Engineer: The site on bacterial SsrA-binding protein mixes hydrophobic side chains and exposed backbone with lysines and arginines. A binder has to cover that surface while compensating any polar groups it takes away from water.

The target sequence is: MRKNICQNKKARHDYTVLETFEAGIALTGTEVKSCRANGVSLTDAYAQADAKGNLNLLGANIALYDQGNRNNHEPRRTRRLLMHKREILRLRKSVEQKGLTLIPLSFYFNDEGKVKVELGLCRGKNVHDKRESMRKQDDEREMSRAMRGGNRKCK

The starting design, a 93-residue minibinder, is: SSEMGRMLARQVKRLLLAYGIPKYFAEEIAEYLDKEEDVEDHISIVQVAIDFVEEQGNFELAAILQRVADMLRNGESIESIERYLEEEIRAAQ

Predicted structure:
């Protein structure tokens, strides 16, 4: 039974999700403890596969663990994802050849209590629709959205 | 899972723990080593461990893991790799 840690609501709004995948993630002990406290933000996070078959998660914030000492983690460090190598290489081709983007859609605990990442192979939503929305507001909301930091939460 | 994957899962986890690597990370590495059947996936997972321990500044452990990755690339036997890992685990204790 999955237990939700964080949902990336912004990504589900901004992207069309074509496929989803489960990935493991290399976490430190303090990062896992922060996940138990729902201290994860995935806003503007993304994943990147390189030619060697490495899959990295960038821009995810895992809050410092309050009781951590000098062994605490860096909140926004790049983290390695674990996934079948053939799948990583296939996703890399899709990103490169089709202009798709790898987006973390959620963090969750699986049935064994391990943190997993739901990755989405995504296409940005129609630029025409976004342009119309931006012109109307504009962008009072877009500027606010773009400048939101500090208190980002994955939901 | 394969016999190689099961051996790697057990022995790499022991090695990581012997060097004080967080239990949660060691268990995650072991999970993926155990469930992957192809040597290319095993090498990829060992490389994840190498990168993680290098980020932690544990270059001695990184060198041991690099040797394991090289042995896998060279097609060395399960027995040879297991023996190497047992020697390094013993030396770390």
């Amino acid at each position: 039974m999955r237990k939700n840690i964080c949902q990336n609501k912004k990504a589900r709004h901004d992207y069309t999700v074509l496929e989803t995948f489960e990935a493991g993630i290399a976490l430190t002990g303090t990062e896992v403890k922060s996940c138990r406290a729902n201290g994860v933000s995935l806003t503007d996070a993304y994943a990147q596969a390189d030619a060697k078959g490495n899959l990295n998660l960038l821009g995810a914030n895992i809050a410092l663990y309050d009781q951590g000492n000098r062994n605490n983690h860096e909140p926004r460090r790049t983290r390695r994802l674990l996934m079948h190598k053939r799948e990583i290489l296939r996703l890399r081709k899709s990103v490169e050849q089709k202009g798709l983007t790898l987006i973390p859609l959620s963090f969750y605990f699986n049935d064994e209590g391990k943190v997993k990442v739901e990755l989405g192979l995504c296409r940005g939503k129609n630029v025409h629709d976004k342009r119309e929305s931006m012109r109307k507001q504009d962008d009072e909301r877009e500027m606010s959205r773009a400048m939101r930091g500090g208190n980002r939460k994955c939901k | 899972s394969s016999e190689m994957g099961r051996m790697l899962a057990r022995q790499v986890k022991r090695l990581l723990l012997a060097y004080g690597i967080p239990k949660y990370f060691a268990e995650e590495i072991a999970e993926y080593l155990d469930k992957e059947e192809d040597v290319e996936d095993h090498i990829s997972i060992v490389q994840v461990a190498i990168d993680f321990v290098e980020e932690q500044g544990n270059f001695e452990l990184a060198a041991i893991l690099q040797r394991v990755a090289d042995m896998l690339r060279n097609g060395e036997s399960i027995e040879s790799i297991e023996r190497y890992l047992e020697e390094e685990i013993r030396a770390a204790q």

Analyst: All the structures and changes in binding here are computed, not measured. Mutated residues belong to the binder, and their contact partners to the target. Each step starts from the baseline, the best design so far.

Engineer: Phe52, in helix 3, grazes target Leu27 and Thr28. Is binding predicted to be better with Phe52Gln?

Analyst: No, worse, so Phe52 stays. Glutamine hydrogen-bonds to Arg77, but that bond may not repay the cost of shedding water.

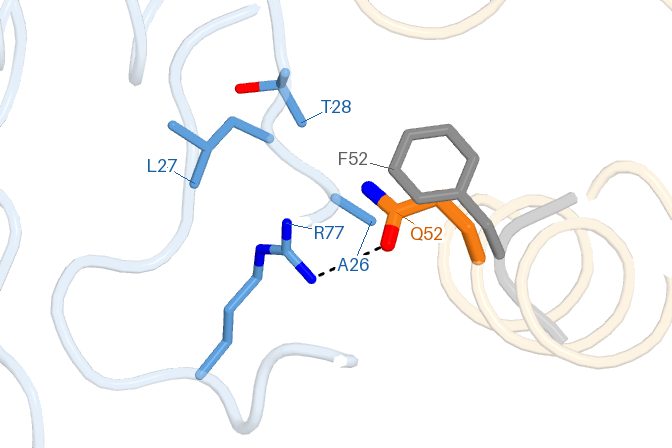
Phe52Gln, with the old side chain gray, the new one orange, and target Ala26, Leu27, Thr28 and Arg77 blue. Throughout, dashed lines are the polar contacts of just the one model drawn; the text goes by what most predictions agree on, which may be fewer bonds.

Engineer: Asp51, in helix 3, forms a salt bridge with Arg80. What does Asp51Glu do to affinity?

Analyst: Predicted affinity holds about steady, and Asp51 stays. The longer acid makes the same bridge, apparently to no extra advantage.

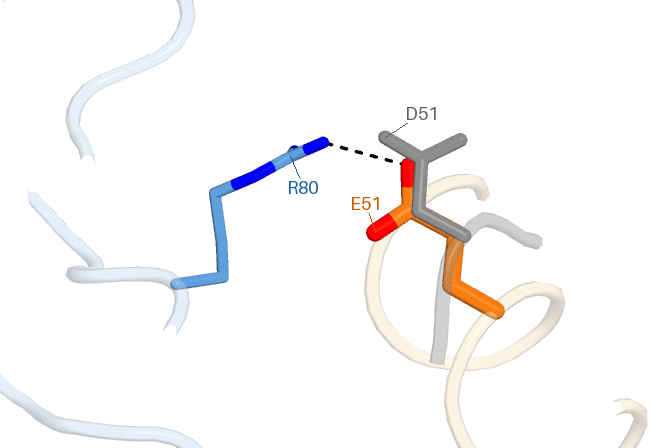
Asp51Glu beside target Arg80.

Engineer: Phe25, in helix 2, rests against Ala26. How does the Phe25Leu variant compare?

Analyst: It is predicted to bind more tightly and becomes the baseline. Leucine keeps the Ala26 contact, while binder Tyr24 gains packing against Val115. The smaller side chain may let the helix settle better.

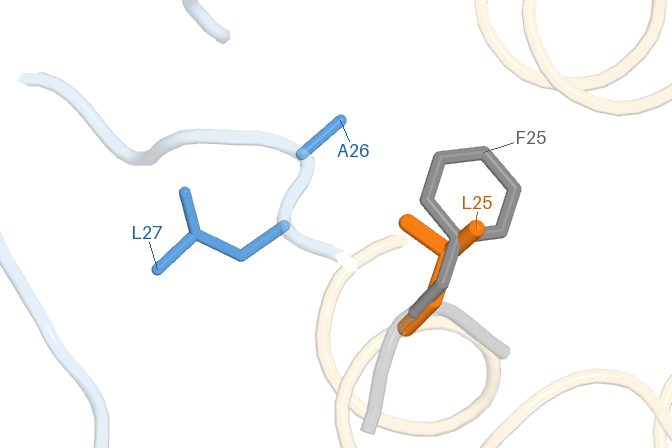
Phe25Leu with target Ala26 and Leu27.

Engineer: In helix 3, Asp41 hydrogen-bonds to His84 and the Lys85 backbone, Phe52 now lies against target Leu27 and Thr28, and Gln56 brushes that threonine. How would Asp41Ala, Phe52Thr and Gln56Arg together change the interaction?

Analyst: They would be expected to weaken it greatly, and are dropped. No reliable bound arrangement emerges. Losing Asp41's hydrogen bonds may matter, but the three effects cannot be separated.

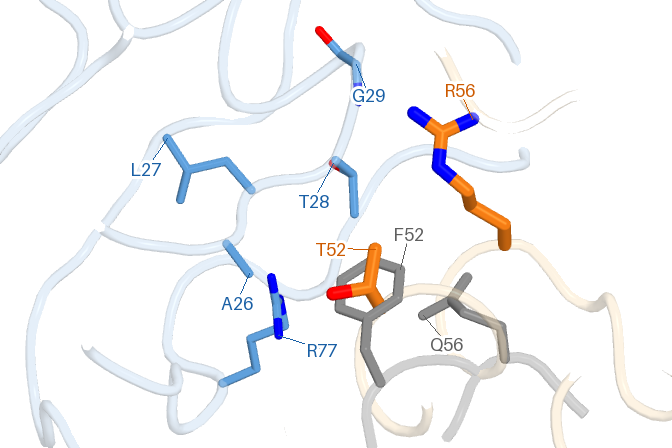
Phe52Thr and Gln56Arg near target Leu27, Thr28 and Arg77.

Engineer: Tyr24, in helix 2, contacts Val32, Lys114 and Val115 and hydrogen-bonds to the Val115 backbone. Does Tyr24Gly weaken or strengthen the association?

Analyst: It weakens it in the prediction, so Tyr24 stays. Glycine only skims Lys114, and binder Glu31 loses its bridge to Lys116. Removing the ring probably uncovers the patch, and glycine may also loosen the helix.

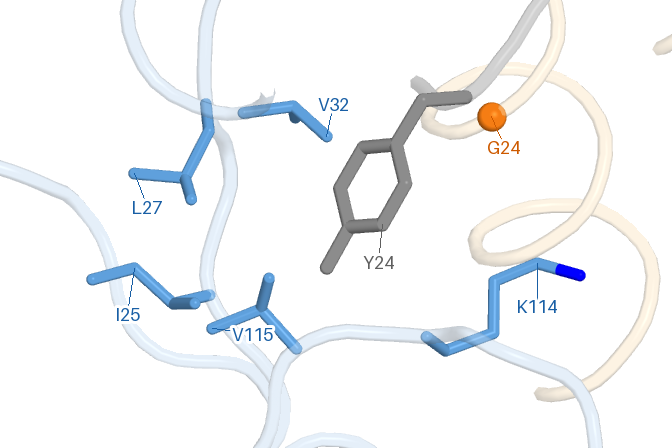
Tyr24Gly with target Val32, Lys114 and Val115.

Engineer: In helix 2, Glu28 touches Leu82 and pairs with Lys116, while Glu31 pairs with Lys114 and Lys116. Loop residue Glu36 hydrogen-bonds to His84. Is binding better with Glu28Lys, Glu31Gln and Glu36His?

Analyst: No, it is predicted to be far worse, and the baseline stands. The binder cannot be placed with confidence. Removing three acids and adding a lysine near target lysines plausibly spoils the charge match.

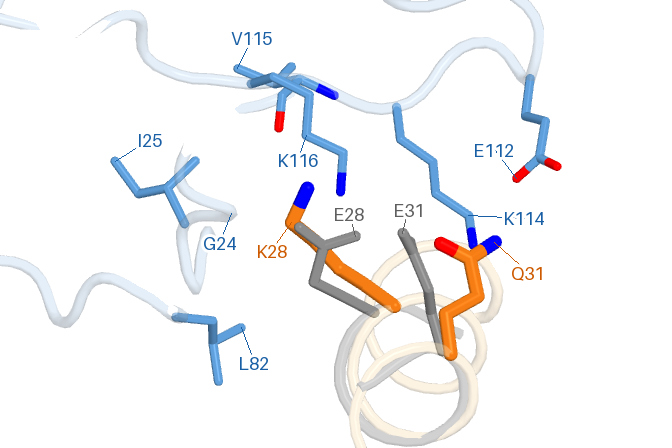
Glu28Lys and Glu31Gln overlaid on the earlier design's pose, near target Leu82, Lys114 and Lys116.

Engineer: What happens to affinity with Glu28Thr alone, replacing the acid that meets Leu82 and Lys116?

Analyst: Predicted affinity rises, and the mutation is kept. Threonine only lightly touches Ile25 and Leu82, while binder Glu27 takes over the Lys114 bridge from Glu31. These contacts don't clearly explain the gain, though a charge beside Leu82 may have been costly.

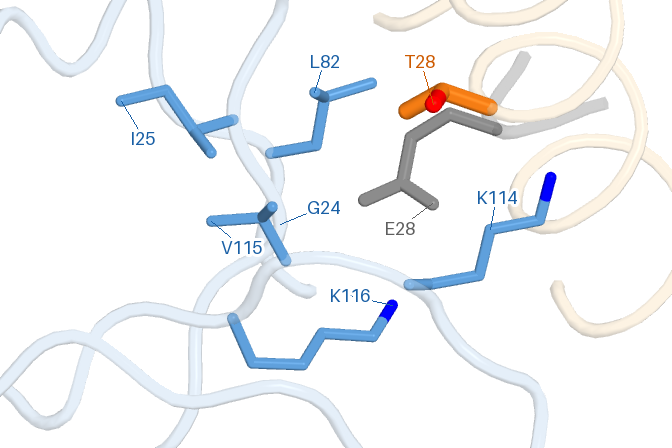
Glu28Thr among target Ile25, Leu82, Lys114 and Lys116.

Engineer: Leu25 sits against Ala26. How does the Leu25Val variant compare with the baseline?

Analyst: It is predicted to bind far more weakly, so Leu25 stays. Valine loses Ala26 and scarcely reaches Leu27. It is probably too short, and its branching near the backbone suits a helix less well.

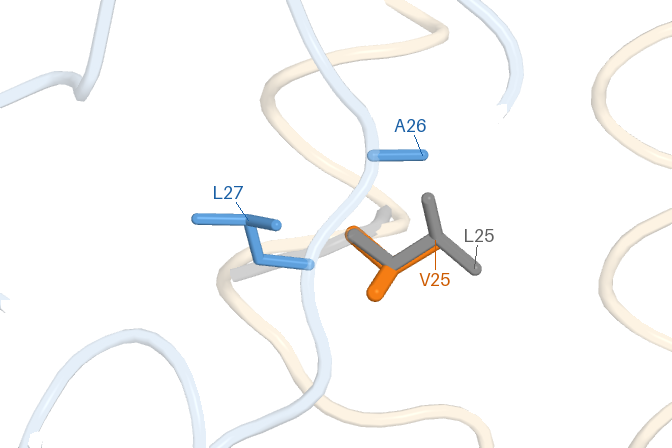
Leu25Val beside target Ala26 and Leu27.

Engineer: Glu36 hydrogen-bonds to His84, Asp41 to the Lys85 backbone, and Asp51 pairs with Arg80. How would Glu36Arg, Asp41Gly and Asp51Ser change the interaction?

Analyst: They would weaken it sharply, by prediction, and are discarded. There is no dependable model of the complex. Stripping acids opposite a basic surface is a plausible cause, but no single mutation can be blamed.

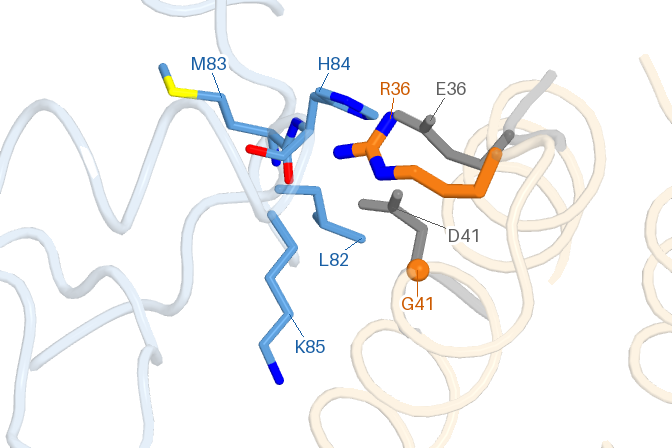
Glu36Arg and Asp41Gly overlaid on the earlier design's pose, near target His84 and Lys85.

Engineer: Glu36 leans on His84 as well as bonding to it. Does Glu36Tyr weaken or strengthen the association?

Analyst: It strengthens the modelled association and is carried forward. Tyrosine lies against Met83 and His84 and hydrogen-bonds to the His84 backbone. Binder Thr28, Asp41 and Ser44 gain packing too, although binder Glu55 loses its bridge to Arg77. The ring likely covers more surface while still offering a polar tip.

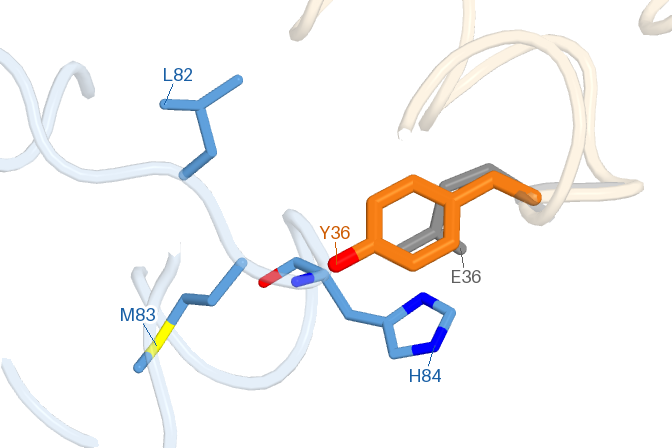
Glu36Tyr with target Leu82, Met83 and His84.

Engineer: Loop residue Pro22 grazes target Thr28 and Gly29. Tyr24 contacts Leu27, Val32, Lys114 and the Val115 backbone. Asp51 pairs with target Lys52 and Arg80, bonds to Asn54 and lies near Asp50. Is binding better with Pro22Asn, Tyr24His and Asp51Arg?

Analyst: Yes, predicted binding is better, and all three join the baseline. Asn22 hydrogen-bonds to the Leu27 backbone and rests on Gly29. His24 keeps the Val115 backbone bond and fits against Val32, Lys114 and Val115. Arg51 lies against Arg80 despite their like charges. The new backbone bond may help, but no mutation is isolated here.

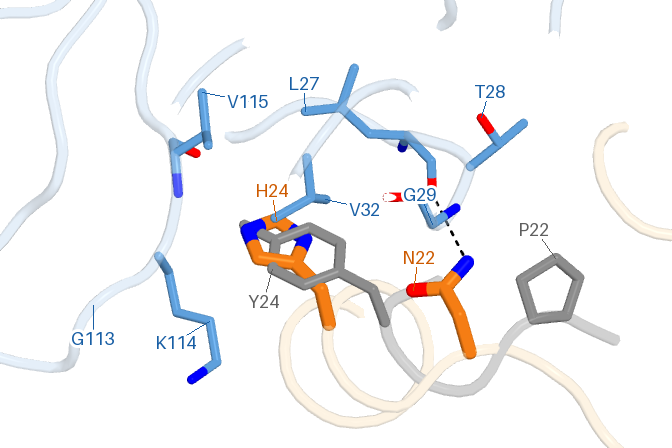
Tyr24His and Pro22Asn among target Leu27, Gly29, Val32, Lys114 and Val115.

Engineer: Val48, in helix 3, nestles against Arg80 and Leu82. How does affinity respond to Val48Leu?

Analyst: Predicted affinity falls steeply, so Val48 stays. With no trustworthy placement there are no new contacts to read, but the larger leucine may crowd a snug spot.

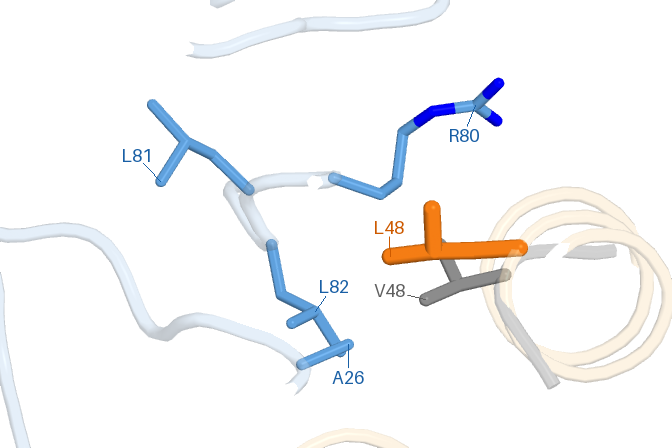
Val48Leu overlaid on the earlier design's pose, near target Arg80, Leu81 and Leu82.

Engineer: Returning to Leu25 and its contact with Ala26, how does the Leu25Gln variant bind?

Analyst: Far more weakly than the baseline, according to the prediction, and it is dropped. Its position on the target is uncertain. Glutamine has the length that valine lacks, but its amide probably suits this nonpolar contact poorly.

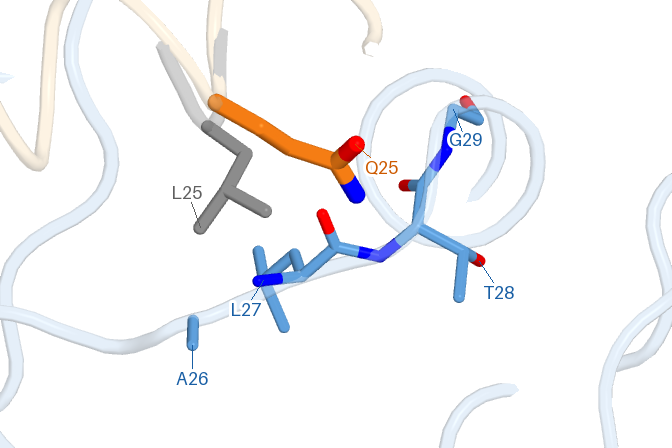
Leu25Gln overlaid on the earlier design's pose, near target Ala26 and Leu27.

Engineer: Phe52 now covers target Ala26, Leu27 and Thr28. How would Phe52Ser change the interaction?

Analyst: It likely wouldn't change the computed binding much, and Phe52 stays. Serine merely brushes Ala26, so the ring seems dispensable in this baseline. The earlier loss with glutamine may therefore reflect glutamine itself or the different surroundings.

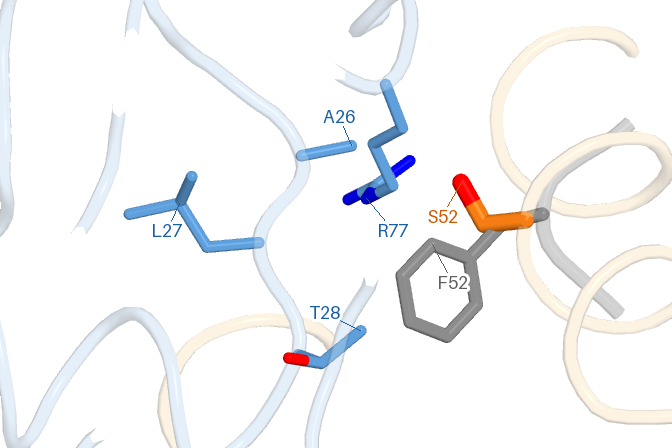
Phe52Ser with target Ala26, Leu27, Thr28 and Arg77.

Engineer: Glu31 pairs with Lys116 but also sits near the target's acidic Glu112. Does Glu31Lys weaken or strengthen the association?

Analyst: It greatly weakens the predicted association, so Glu31 stays. No convincing complex forms in the model. Repulsion from Lys116 probably outweighs any attraction to Glu112.

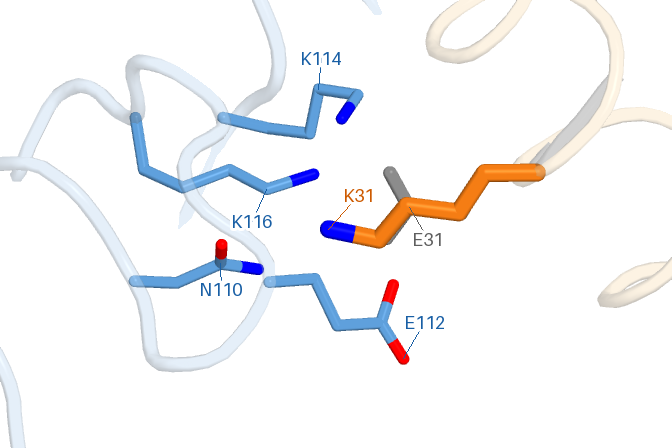
Glu31Lys overlaid on the earlier design's pose, near target Glu112, Lys114 and Lys116.

Engineer: His24 fits against Val32, Lys114 and Val115, with a hydrogen bond to the Val115 backbone. Is binding better with His24Met?

Analyst: No, it is expected to be far worse, and His24 stays. The bound geometry is unresolved. Methionine lacks both the ring and the side-chain hydrogen-bond donor that tyrosine and histidine share, and either could matter.

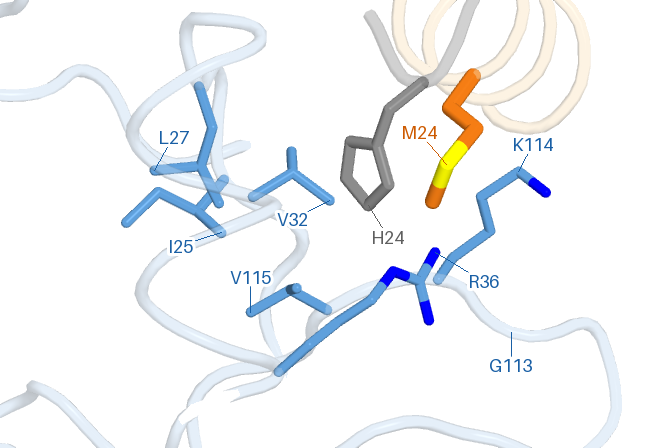
His24Met overlaid on the earlier design's pose, near target Val32, Lys114 and Val115.

Engineer: Glu27, in helix 2, lies along Lys114 and forms a salt bridge with it. What does Glu27Lys do to affinity?

Analyst: Predicted affinity falls sharply, and Glu27 stays. The binder has no reliable placement, but the reversal presumably turns attraction to Lys114 into repulsion.

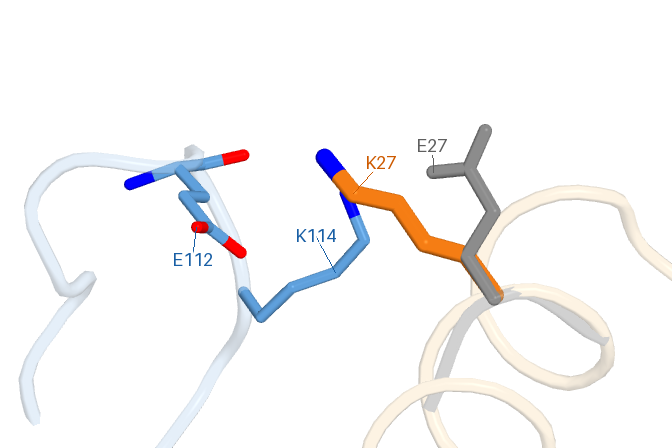
Glu27Lys overlaid on the earlier design's pose, near target Glu112 and Lys114.

Engineer: Which design comes out best overall?

Analyst: The one carrying Pro22Asn, Tyr24His, Phe25Leu, Glu28Thr, Glu36Tyr and Asp51Arg. It is predicted to bind far better than the starting design, and its interface is modelled with confidence.

Its sequence is: SSEMGRMLARQVKRLLLAYGINKHLAETIAEYLDKYEDVEDHISIVQVAIRFVEEQGNFELAAILQRVADMLRNGESIESIERYLEEEIRAAQ

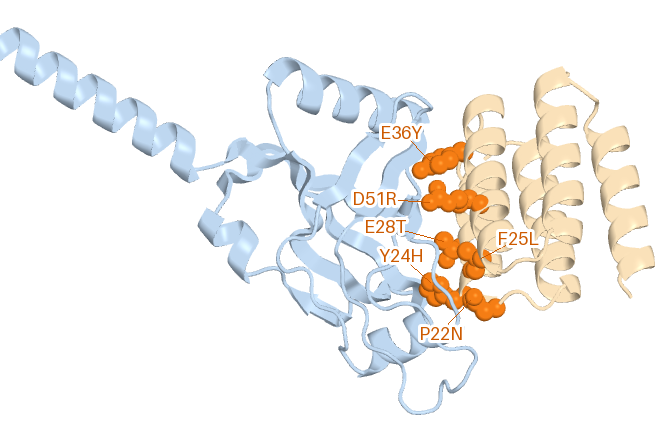
The whole final complex, with the target pale blue, the binder pale orange, and side chains that differ from the start as orange spheres.

Engineer: What does this target want from a binder?

Analyst: The predictions favor closely sized nonpolar side chains: leucine at binder position 25 against target Ala26, and valine at 48 against Arg80 and Leu82. At 28, also beside Leu82, threonine is preferred to glutamate.

They also favor side chains that pack while hydrogen-bonding to the target's backbone. Binder His24 reaches Val115 and Tyr36 reaches His84. Binder Asn22, Tyr32 and Asp41 bond similarly to Leu27, Gly24 and Lys85, though their separate contributions are untested. Acids are favored at binder positions 27 and 31, facing Lys114 and Lys116, while 51 and 52 allow some variation.

The changes to avoid, on these predictions, are lysine at 27 or 31, valine or glutamine at 25, glycine or methionine at 24, the bulkier leucine at 48, glutamine at 52, and removing several interface acids at once.